# Replacements in an antibody Fv against Gp196

The target is Gp196 from Wphvirus: MRQQKETSICLICEEFNQDTLTLTKSSNTSDLKLEFVFIRDVKGSRHKRIKYTLLLDKKEENILYDYIDGVNSDNSIRFDDGANDLEISLNNWNRTITLSINSNDIIASQDNKQTILDLLDWRM

The starting Fv, with each chain numbered sequentially: VH: QVQLLESGAVLARPGTSVKISCKASGFTFTDGIIHWVKQRPGQGLEWIGGNILRKGKIMYDPKFQGRVTITADTSTSTVFMELSSLRSEDTAVYYCARSGRLLFYYWGQGTLVTVSS VL: DIQMTQSPSSLSASVGDRVTITCKASQDIDNYLSWYQQKPEKAPKSLIYYAYSLADGVPSRFSGSGSGTDYTLTISSLQPEDFATYYCLQDYSYPLTFGGGTKVEIK

Folding the sequences together gives this model.
């Protein structure tokens, strides 16, 4: 019996008390999971962890692929699952990827493009 | 601004070869897939093959395998298609097109190849 | 190889008519089907992707539907600029295959 396998990459990996973003793809469902964790200071030295999880279906995953690949040259792409509102944009001037979920931003390097595309490359 | 600029029309004799080009500009050359599509006069569209540029992988429709060679030159951002042993039914417009996973986003204007004795 | 059977091969219609074009795949293509419009001596133009999604700049009178093996392009109210030839394309698996085309002509 085959076990379910997941492949994960982190665009911003966990180090001491920083915001993180992890992308996970399951071999069984083809869905892409995005997990955002934001660390926010509250009153002095206390920290609050805010987590958002968004699943992209096959169509949305292909929209993301074509945008990250660059064949889709739109200014941004947007995903909304009713609970979360995610906008993704590439900035070629400073070579960043901005992921804005529910008005919270993570900024990743475009050096991550190939790693994202490899995660999503199901046809080859 | 994304553009696919194809080489000019060709008049060729049967049994010879033709090589046509598709120069890409306005995007990173290795993004997406460059396809070649044939259209005979008054006929429909027919996929010939494609080049997954990031992987350097080339695919052909079996009907064209053995007579078609698709190549790329990254230094000039140009994809080529060479068709050998030309026949009269090879008279057609040949399009290059750039796709992602969802659709063909951009098309060249087409290159007319005329094969006549 | 996946065969795409497109029908009708041609039709005559008047401005304002509702036009329906179908494509049938020889196997399930999981909505990896797109529609293209081509006018004489021009390159094709994208209309619909992923069976039902409009490409950028495409008027809302165009719509796509279907799933599995059976797909439909609908023009709800034909306009003068819509007289053209329409093609479906599957990109579920290589080799990619087009439907045979549907020429929409003025009645």
């Amino acid at each position: 019996m085959r076990q379910q396998k997941e492949t994960s990459i982190c665009l911003i990996c966990e180090e001491f008390n920083q915001d993180t973003l992890t992308l996970t793809k399951s071999s069984n469902t083809s869905d892409l999971k995005l997990e955002f964790v934001f660390i926010r200071d509250v009153k002095g030295s206390r920290h609050k962890r805010i987590k958002y999880t968004l699943l992209l279906d096959k169509k949305e995953e292909n929209i993301l692929y074509d945008y990250i690949d660059g064949v889709n040259s739109d200014n941004s792409i947007r995903f909304d699952d009713g609970a979360n509102d995610l906008e993704i944009s590439l900035n070629n001037w400073n070579r960043t990827i901005t992921l804005s979920i529910n008005s919270n931003d993570i900024i990743a390097s475009q050096d991550n493009k190939q790693t994202i595309l490899d995660l999503l490359d199901w046809r080859m | 601004q994304v553009q696919l600029l194809e080489s000019g029309a060709v008049l060729a004799r049967p049994g010879t070869s033709v090589k046509i080009s598709c120069k890409a500009s306005g995007f990173t050359f290795t993004d997406g897939i460059i396809h070649w599509v044939k259209q005979r006069p008054g006929q429909g569209l027919e996929w010939i093959g494609g080049n997954i540029l990031r992987k350097g992988k080339i695919m052909y429709d079996p009907k064209f395998q053995g007579r078609v060679t698709i190549t790329a030159d990254t230094s000039t951002s140009t994809v080529f298609m060479e068709l050998s042993s030309l026949r009269s039914e090879d008279t057609a417009v040949y399009y290059c097109a750039r796709s992602g996973r969802l659709l063909f986003y951009y098309w060249g204007q087409g290159t007319l190849v005329t094969v006549s004795s | 190889d996946i065969q795409m059977t497109q029908s009708p091969s041609s039709l005559s219609a008047s401005v304002g008519d509702r036009v329906t074009i179908t494509c049938k795949a020889s196997q399930d293509i999981d909505n990896y089907l797109s529609w293209y419009q081509q006018k004489p001596e021009k390159a094709p133009k994208s209309l619909i992707y992923y069976a039902y999604s409009l490409a950028d700049g495409v008027p809302s009178r165009f719509s796509g539907s279907g799933s599995g093996t059976d797909y439909t392009l609908t023009i709800s109210s034909l306009q003068p600029e819509d007289f053209a030839t329409y093609y479906c394309l599957q990109d579920y698996s290589y080799p990619l295959t087009f439907g045979g085309g549907t020429k929409v002509e003025i009645k």

All structures and effects on binding described here come from computation, not experiment.

## Trial 1

H:I52L, H:G100K and L:D91E enter together (H: and L: mark the binder's heavy and light chains; unprefixed residues are the target's). H:Ile52 packs against Met124, H:Gly100 grazes Asp66 and Val71, and L:Asp91 forms a salt bridge with Arg123.

The combination is predicted to loosen binding sharply. No reliable pose emerges; lysine may crowd the glycine's site, but its effect is not isolated.

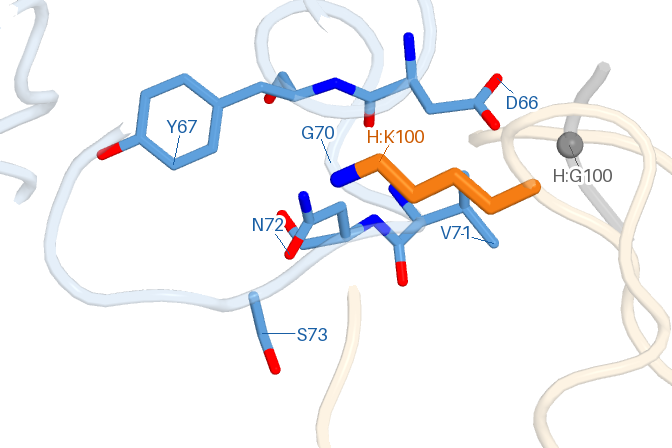
H:G100K overlaid on the parent pose near Asp66 and Val71, with the old side chain gray, the new one orange and target residues blue. These views use one predicted model apiece and draw its polar contacts as dashes; a bond that most other predictions lack is treated as absent in the text.

## Trial 2

Next come H:D31N, H:R54K and H:Y105F. H:Asp31 lies against Gly70 and the like-charged Asp69, H:Arg54 pairs with Asp69, and H:Tyr105 hydrogen-bonds to Asp66 while resting on Val71 and Asn72.

What they produce is much weaker predicted binding, without a convincing pose. Losing the guanidinium or the tyrosine hydroxyl could outweigh any relief of charge repulsion.

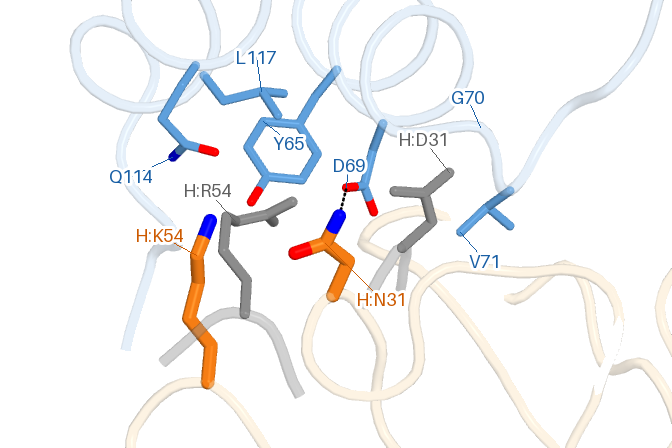
H:D31N and H:R54K beside Asp69, Gly70, Gln114 and Leu117.

## Trial 3

L:Y94E replaces a CDR-L3 tyrosine that packs against Arg123.

Predicted affinity is about the same, and the parent sequence stays. The glutamate finds no lasting partner despite its complementary charge, so the original packing seems to contribute little.

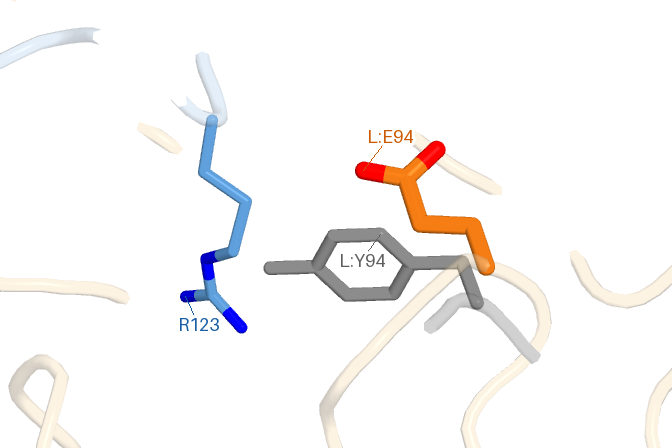
L:Y94E near Arg123.

## Trial 4

H:D31E and L:D30E each lengthen an acidic side chain. H:Asp31 sits by Asp69 and Gly70, while L:Asp30 pairs with Lys58.

Together they yield a tighter predicted binder, which becomes the parent sequence. H:Glu31 keeps its packing without the close charge conflict with Asp69, and L:Glu30 retains the salt bridge. H:Arg54 trades Asp69 for Asp118 and Asp121, while H:Arg101 and L:Tyr32 leave Trp122. Eased repulsion and the arginine's new partners may explain the gain, though neither replacement can be credited alone.

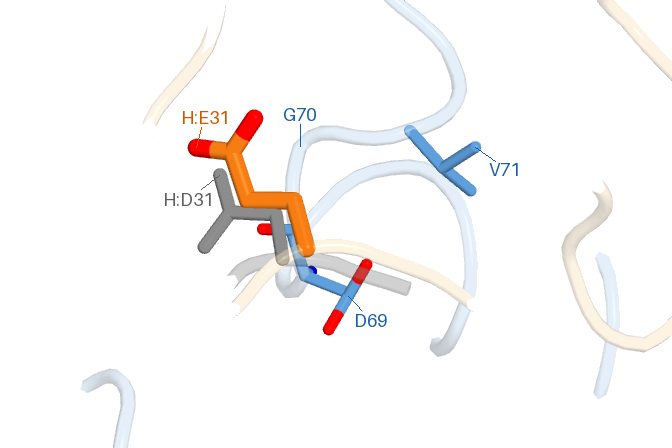
H:D31E beside Asp69, Gly70 and Val71.

## Trial 5

L:Y50W enlarges a CDR-L2 ring that rests on Lys59.

The modelled hold on the target is stronger, and this replacement is carried forward. Tryptophan covers Lys58 as well as Lys59, and H:Arg54 gains a hydrogen bond to Gln114. The broad indole probably suits the long aliphatic stems of these helical lysines.

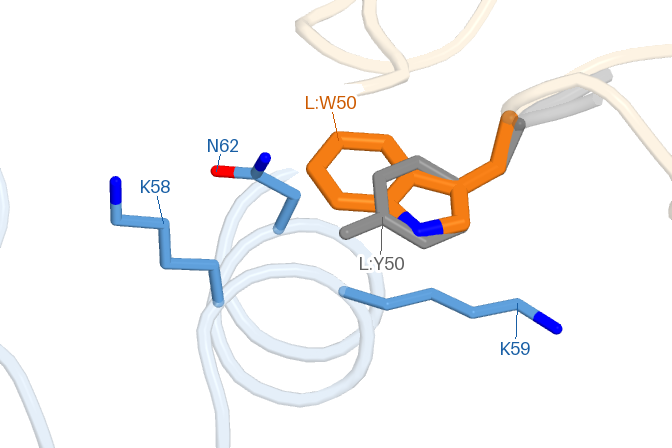
L:Y50W with Lys58, Lys59 and Asn62.

## Trial 6

L:Y32W makes the same exchange in CDR-L1, where the tyrosine hydrogen-bonds to Asn62.

Computed affinity is severely compromised. Tryptophan packs against Lys58 but gives up the bond to Asn62, suggesting that a well-placed hydroxyl matters more here than ring area.

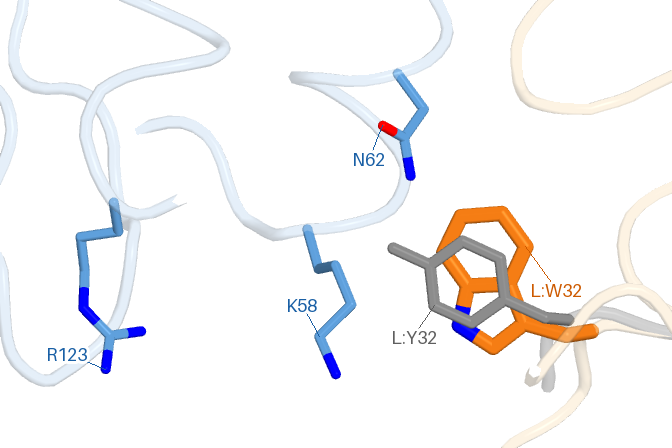
L:Y32W with Lys58, Asn62 and Arg123.

## Trial 7

H:L102N accompanies L:W50K. H:Leu102 packs against Asn62 and Ile63, its backbone bonded to Asp66, and L:Trp50 covers Lys58 and Lys59.

The pair greatly loosens predicted binding, leaving no dependable pose. Both replacements remove hydrophobic surface, and the new lysine would face like charges, so either could be responsible.

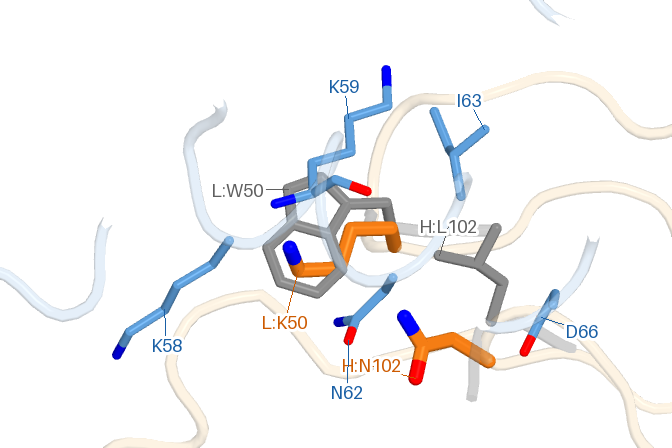
H:L102N and L:W50K overlaid on the parent pose near Lys58, Lys59, Asn62 and Ile63.

## Trial 8

H:Y105F returns, now with L:Y52G. H:Tyr105 bonds to Asp66 and packs on Val71 and Asn72, whereas L:Tyr52 only brushes Lys59.

The computed result is weaker binding. Neither new residue keeps a steady contact. Since phenylalanine loses even the packing, the hydroxyl may be what anchors this ring, although the glycine could share the blame.

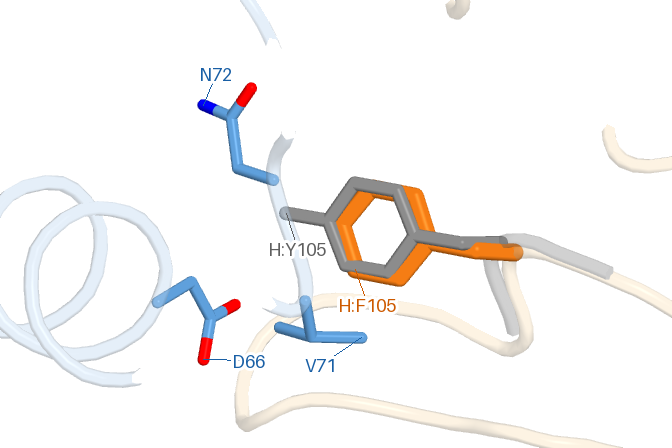
H:Y105F with Asp66, Val71 and Asn72.

## Trial 9

H:L103I, H:Y106N and L:D91H alter the margins of the interface. H:Tyr106 skims Val71 and Ser73, while H:Leu103 and, by now, L:Asp91 have no persistent target contact.

Predicted affinity is higher, and all three join the parent sequence. H:Ile103 just reaches Asp66, the other new residues make no steady contact, and H:Glu31 stops packing on Asp69. These contacts do not explain the gain.

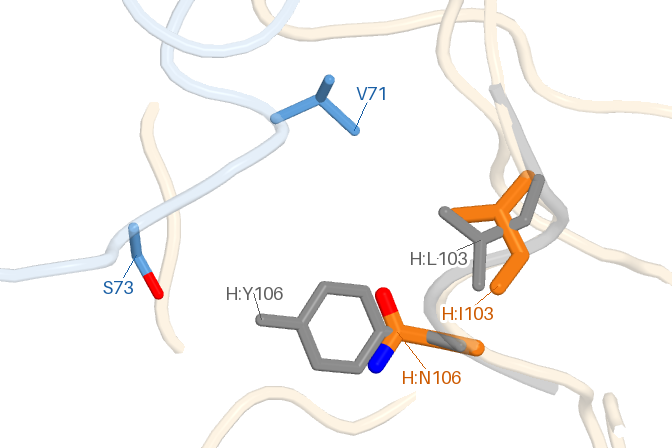
H:Y106N and H:L103I near Val71 and Ser73.

## Trial 10

H:E31W is paired with L:Y52R. H:Glu31 rests on Gly70, and L:Tyr52 lightly touches Lys59.

They yield a looser binder in the model. H:Trp31 packs across Asp69, Gly70 and Val71 and bonds to the Asp69 backbone, but L:Arg52 makes no steady contact and H:Arg54 loses its bond to the Leu117 backbone. That loss, or positive charge near Lys59, may outweigh the added packing.

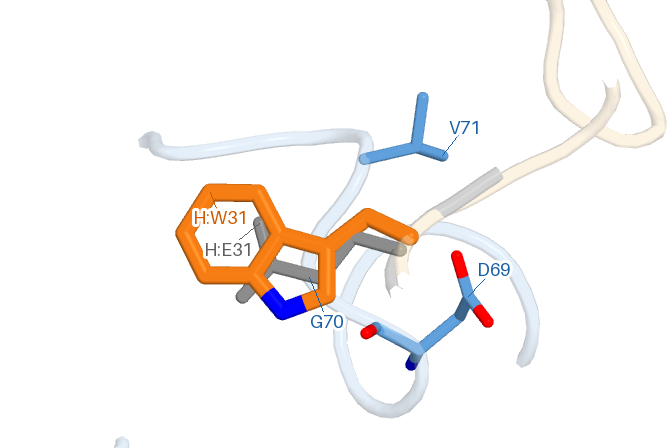
H:E31W with Asp69, Gly70 and Val71.

## Trial 11

H:Y105A removes the ring that engages Asp66, Val71 and Asn72, while L:W50Y restores the original residue over Lys58 and Lys59.

The predicted hold is far weaker, with no trustworthy pose. Earlier designs docked with L:Tyr50, so the alanine is the likelier cause.

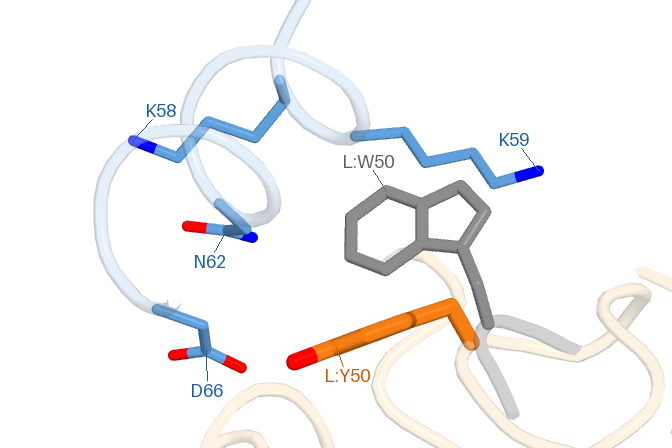
L:W50Y overlaid on the parent pose near Lys58, Lys59 and Asn62.

## Trial 12

H:G100I adds a branched side chain where CDR-H3 passes Asp66 and Val71 with only faint contact.

Predicted affinity is badly compromised, and no credible pose remains. This single replacement suggests that the site lacks room for bulk, or needs glycine's backbone freedom, consistent with the lysine variant in trial 1.

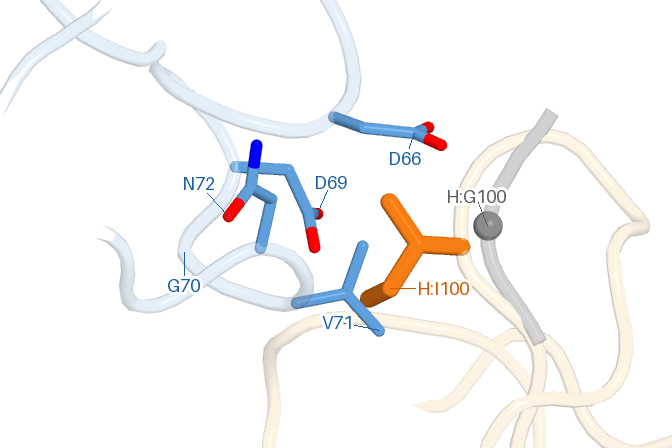
H:G100I overlaid on the parent pose near Asp66, Gly70 and Val71.

## Trial 13

H:R101D reverses a charge in CDR-H3. The arginine bridges Glu61 and Asp121, packs on Tyr65, and hydrogen-bonds to Asn62 and the Leu120 backbone, although like-charged Arg123 is close. Its own backbone bonds to Asp66.

The replacement drastically loosens predicted binding, and the pose becomes uncertain. Aspartate is presumably too short for this network and repelled by its carboxylates.

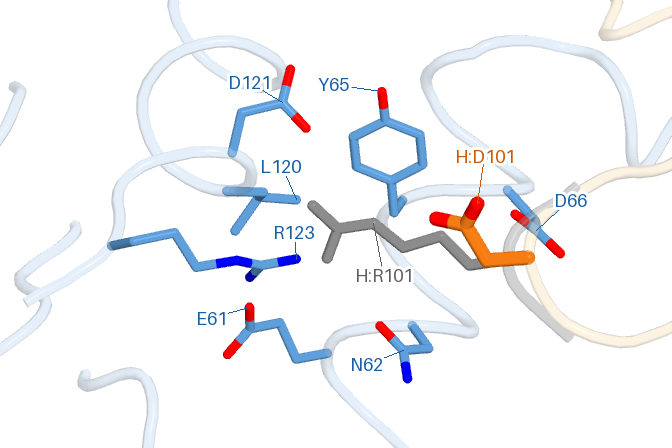
H:R101D overlaid on the parent pose among Glu61, Asn62, Tyr65 and Asp121.

## Trial 14

H:R98K, H:R101H and H:Y105H all fall in CDR-H3. H:Arg98 packs on Val71, H:Arg101 spans Glu61 and Asp121, and H:Tyr105 bonds to Asp66.

Much weaker binding is predicted, with no settled pose. Histidine, shorter and mostly neutral, probably substitutes poorly for either arginine or tyrosine, but the individual effects cannot be separated.

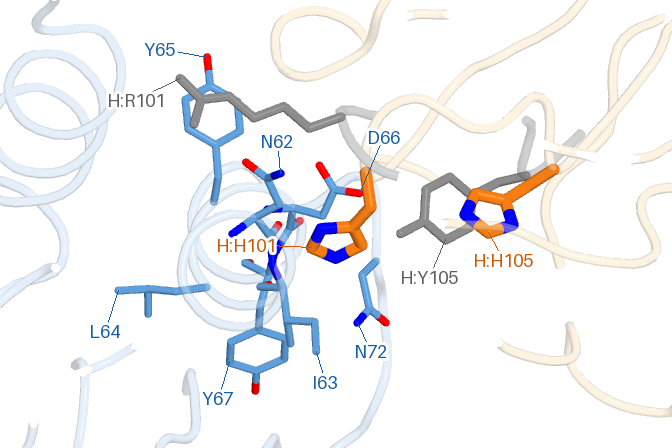
H:R101H and H:Y105H overlaid on the parent pose near Asn62, Tyr65, Asp66 and Asn72.

## Trial 15

H:R54K, H:G100L and H:L102A come together. H:Arg54 now pairs with Asp118 and Asp121 and bonds to Tyr65, Gln114 and the Leu117 backbone. H:Gly100 grazes Asp66 and Val71, and H:Leu102 packs on Asn62 and Ile63.

Computed affinity is far lower, and no reliable pose is found. Bulk at H:100 could suffice, given trial 12. Lysine also offers less hydrogen bonding than arginine, and alanine less packing than leucine.

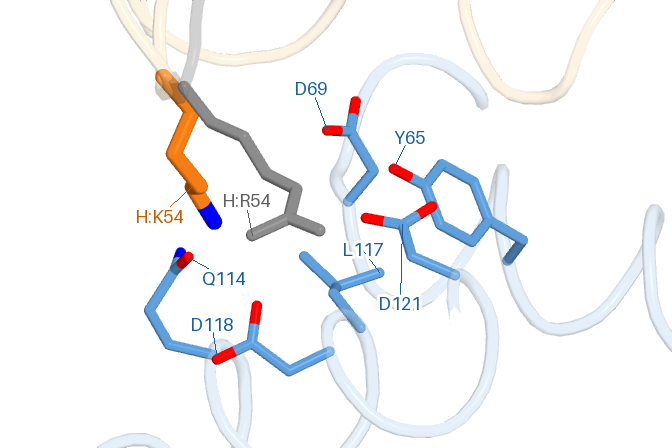
H:R54K overlaid on the parent pose among Tyr65, Gln114, Asp118 and Asp121.

## Trial 16

H:G32N, H:R54M and H:R98V touch every heavy-chain CDR. H:Gly32 bonds through its backbone to Asp69, H:Arg54 engages Asp118 and Asp121, and H:Arg98 lies against Val71.

They yield a much looser predicted binder with no convincing pose. Methionine cannot form the salt bridges, asparagine may crowd Asp69, and valine may fall short of Val71; any could contribute.

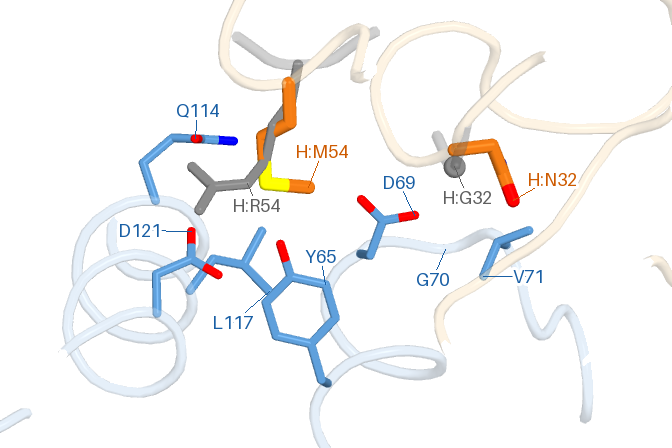
H:R54M and H:G32N overlaid on the parent pose near Asp69, Gln114, Leu117 and Asp121.

## Trial 17

H:L102A and H:Y105L are combined with L:Y52P. H:Leu102 and H:Tyr105 both bond to Asp66 and pack on Ile63 and Val71, respectively, while L:Tyr52 brushes Lys59.

The modelled hold is far weaker, again without a dependable pose. Reduced packing and the missing hydroxyl are plausible causes, and proline may also distort CDR-L2.

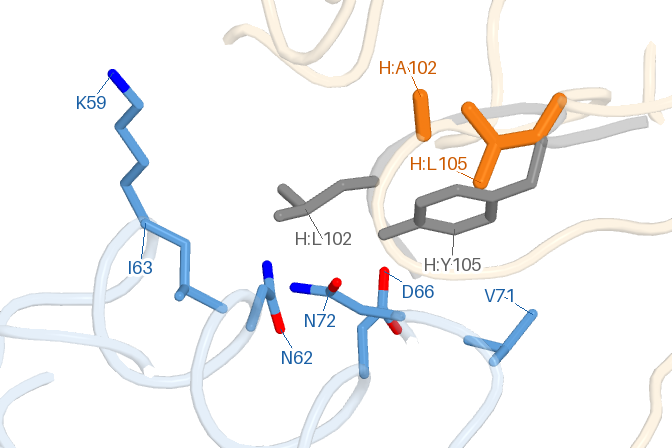
H:Y105L and H:L102A overlaid on the parent pose near Asn62, Ile63, Asp66 and Val71.

## What the predictions favor

The best design comes from trial 9 and carries H:D31E, H:L103I, H:Y106N, L:D30E, L:Y50W and L:D91H. It has a confidently modelled interface and is predicted to bind far better than the start.

Its sequence is: VH: QVQLLESGAVLARPGTSVKISCKASGFTFTEGIIHWVKQRPGQGLEWIGGNILRKGKIMYDPKFQGRVTITADTSTSTVFMELSSLRSEDTAVYYCARSGRLIFYNWGQGTLVTVSS VL: DIQMTQSPSSLSASVGDRVTITCKASQDIENYLSWYQQKPEKAPKSLIYWAYSLADGVPSRFSGSGSGTDYTLTISSLQPEDFATYYCLQHYSYPLTFGGGTKVEIK

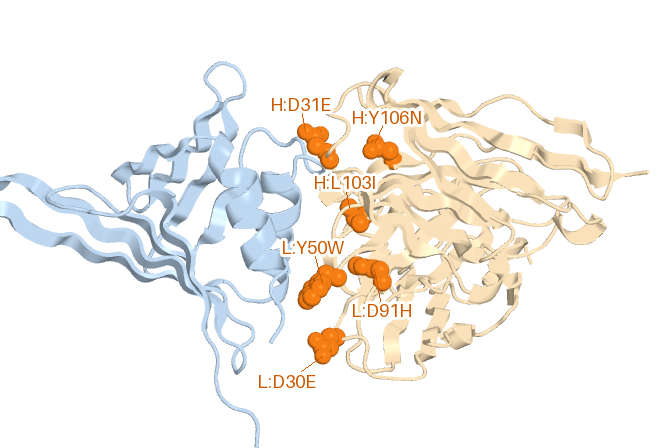
The final complex, with the target pale blue, the binder pale orange and side chains that differ from the start as orange spheres.

The predictions favor long, positive hydrogen-bond donors against Gp196's acidic helical surface: H:Arg101 between Glu61 and Asp121, and H:Arg54 at Asp118 and Asp121, supported by H:Lys55. They favor tyrosine at H:105 for Asp66 and at L:32 for Asn62, hydrophobic leucine at H:102 against Ile63, and tryptophan at L:50 across Lys58 and Lys59. Glycine suits H:100, and the backbone of H:Gly32 holds Asp69. The evidence is firmest at H:100, H:101, L:32 and L:50, where single replacements isolate the effect.

The changes to avoid, on these predictions, are bulk at H:100, negative charge at H:101 and loss of the hydrogen-bonding tyrosines, and probably also replacing H:Arg54 or placing positive charge opposite the target's lysines. The margins of the interface appear more forgiving, and there added contact alone is a poor guide to predicted affinity.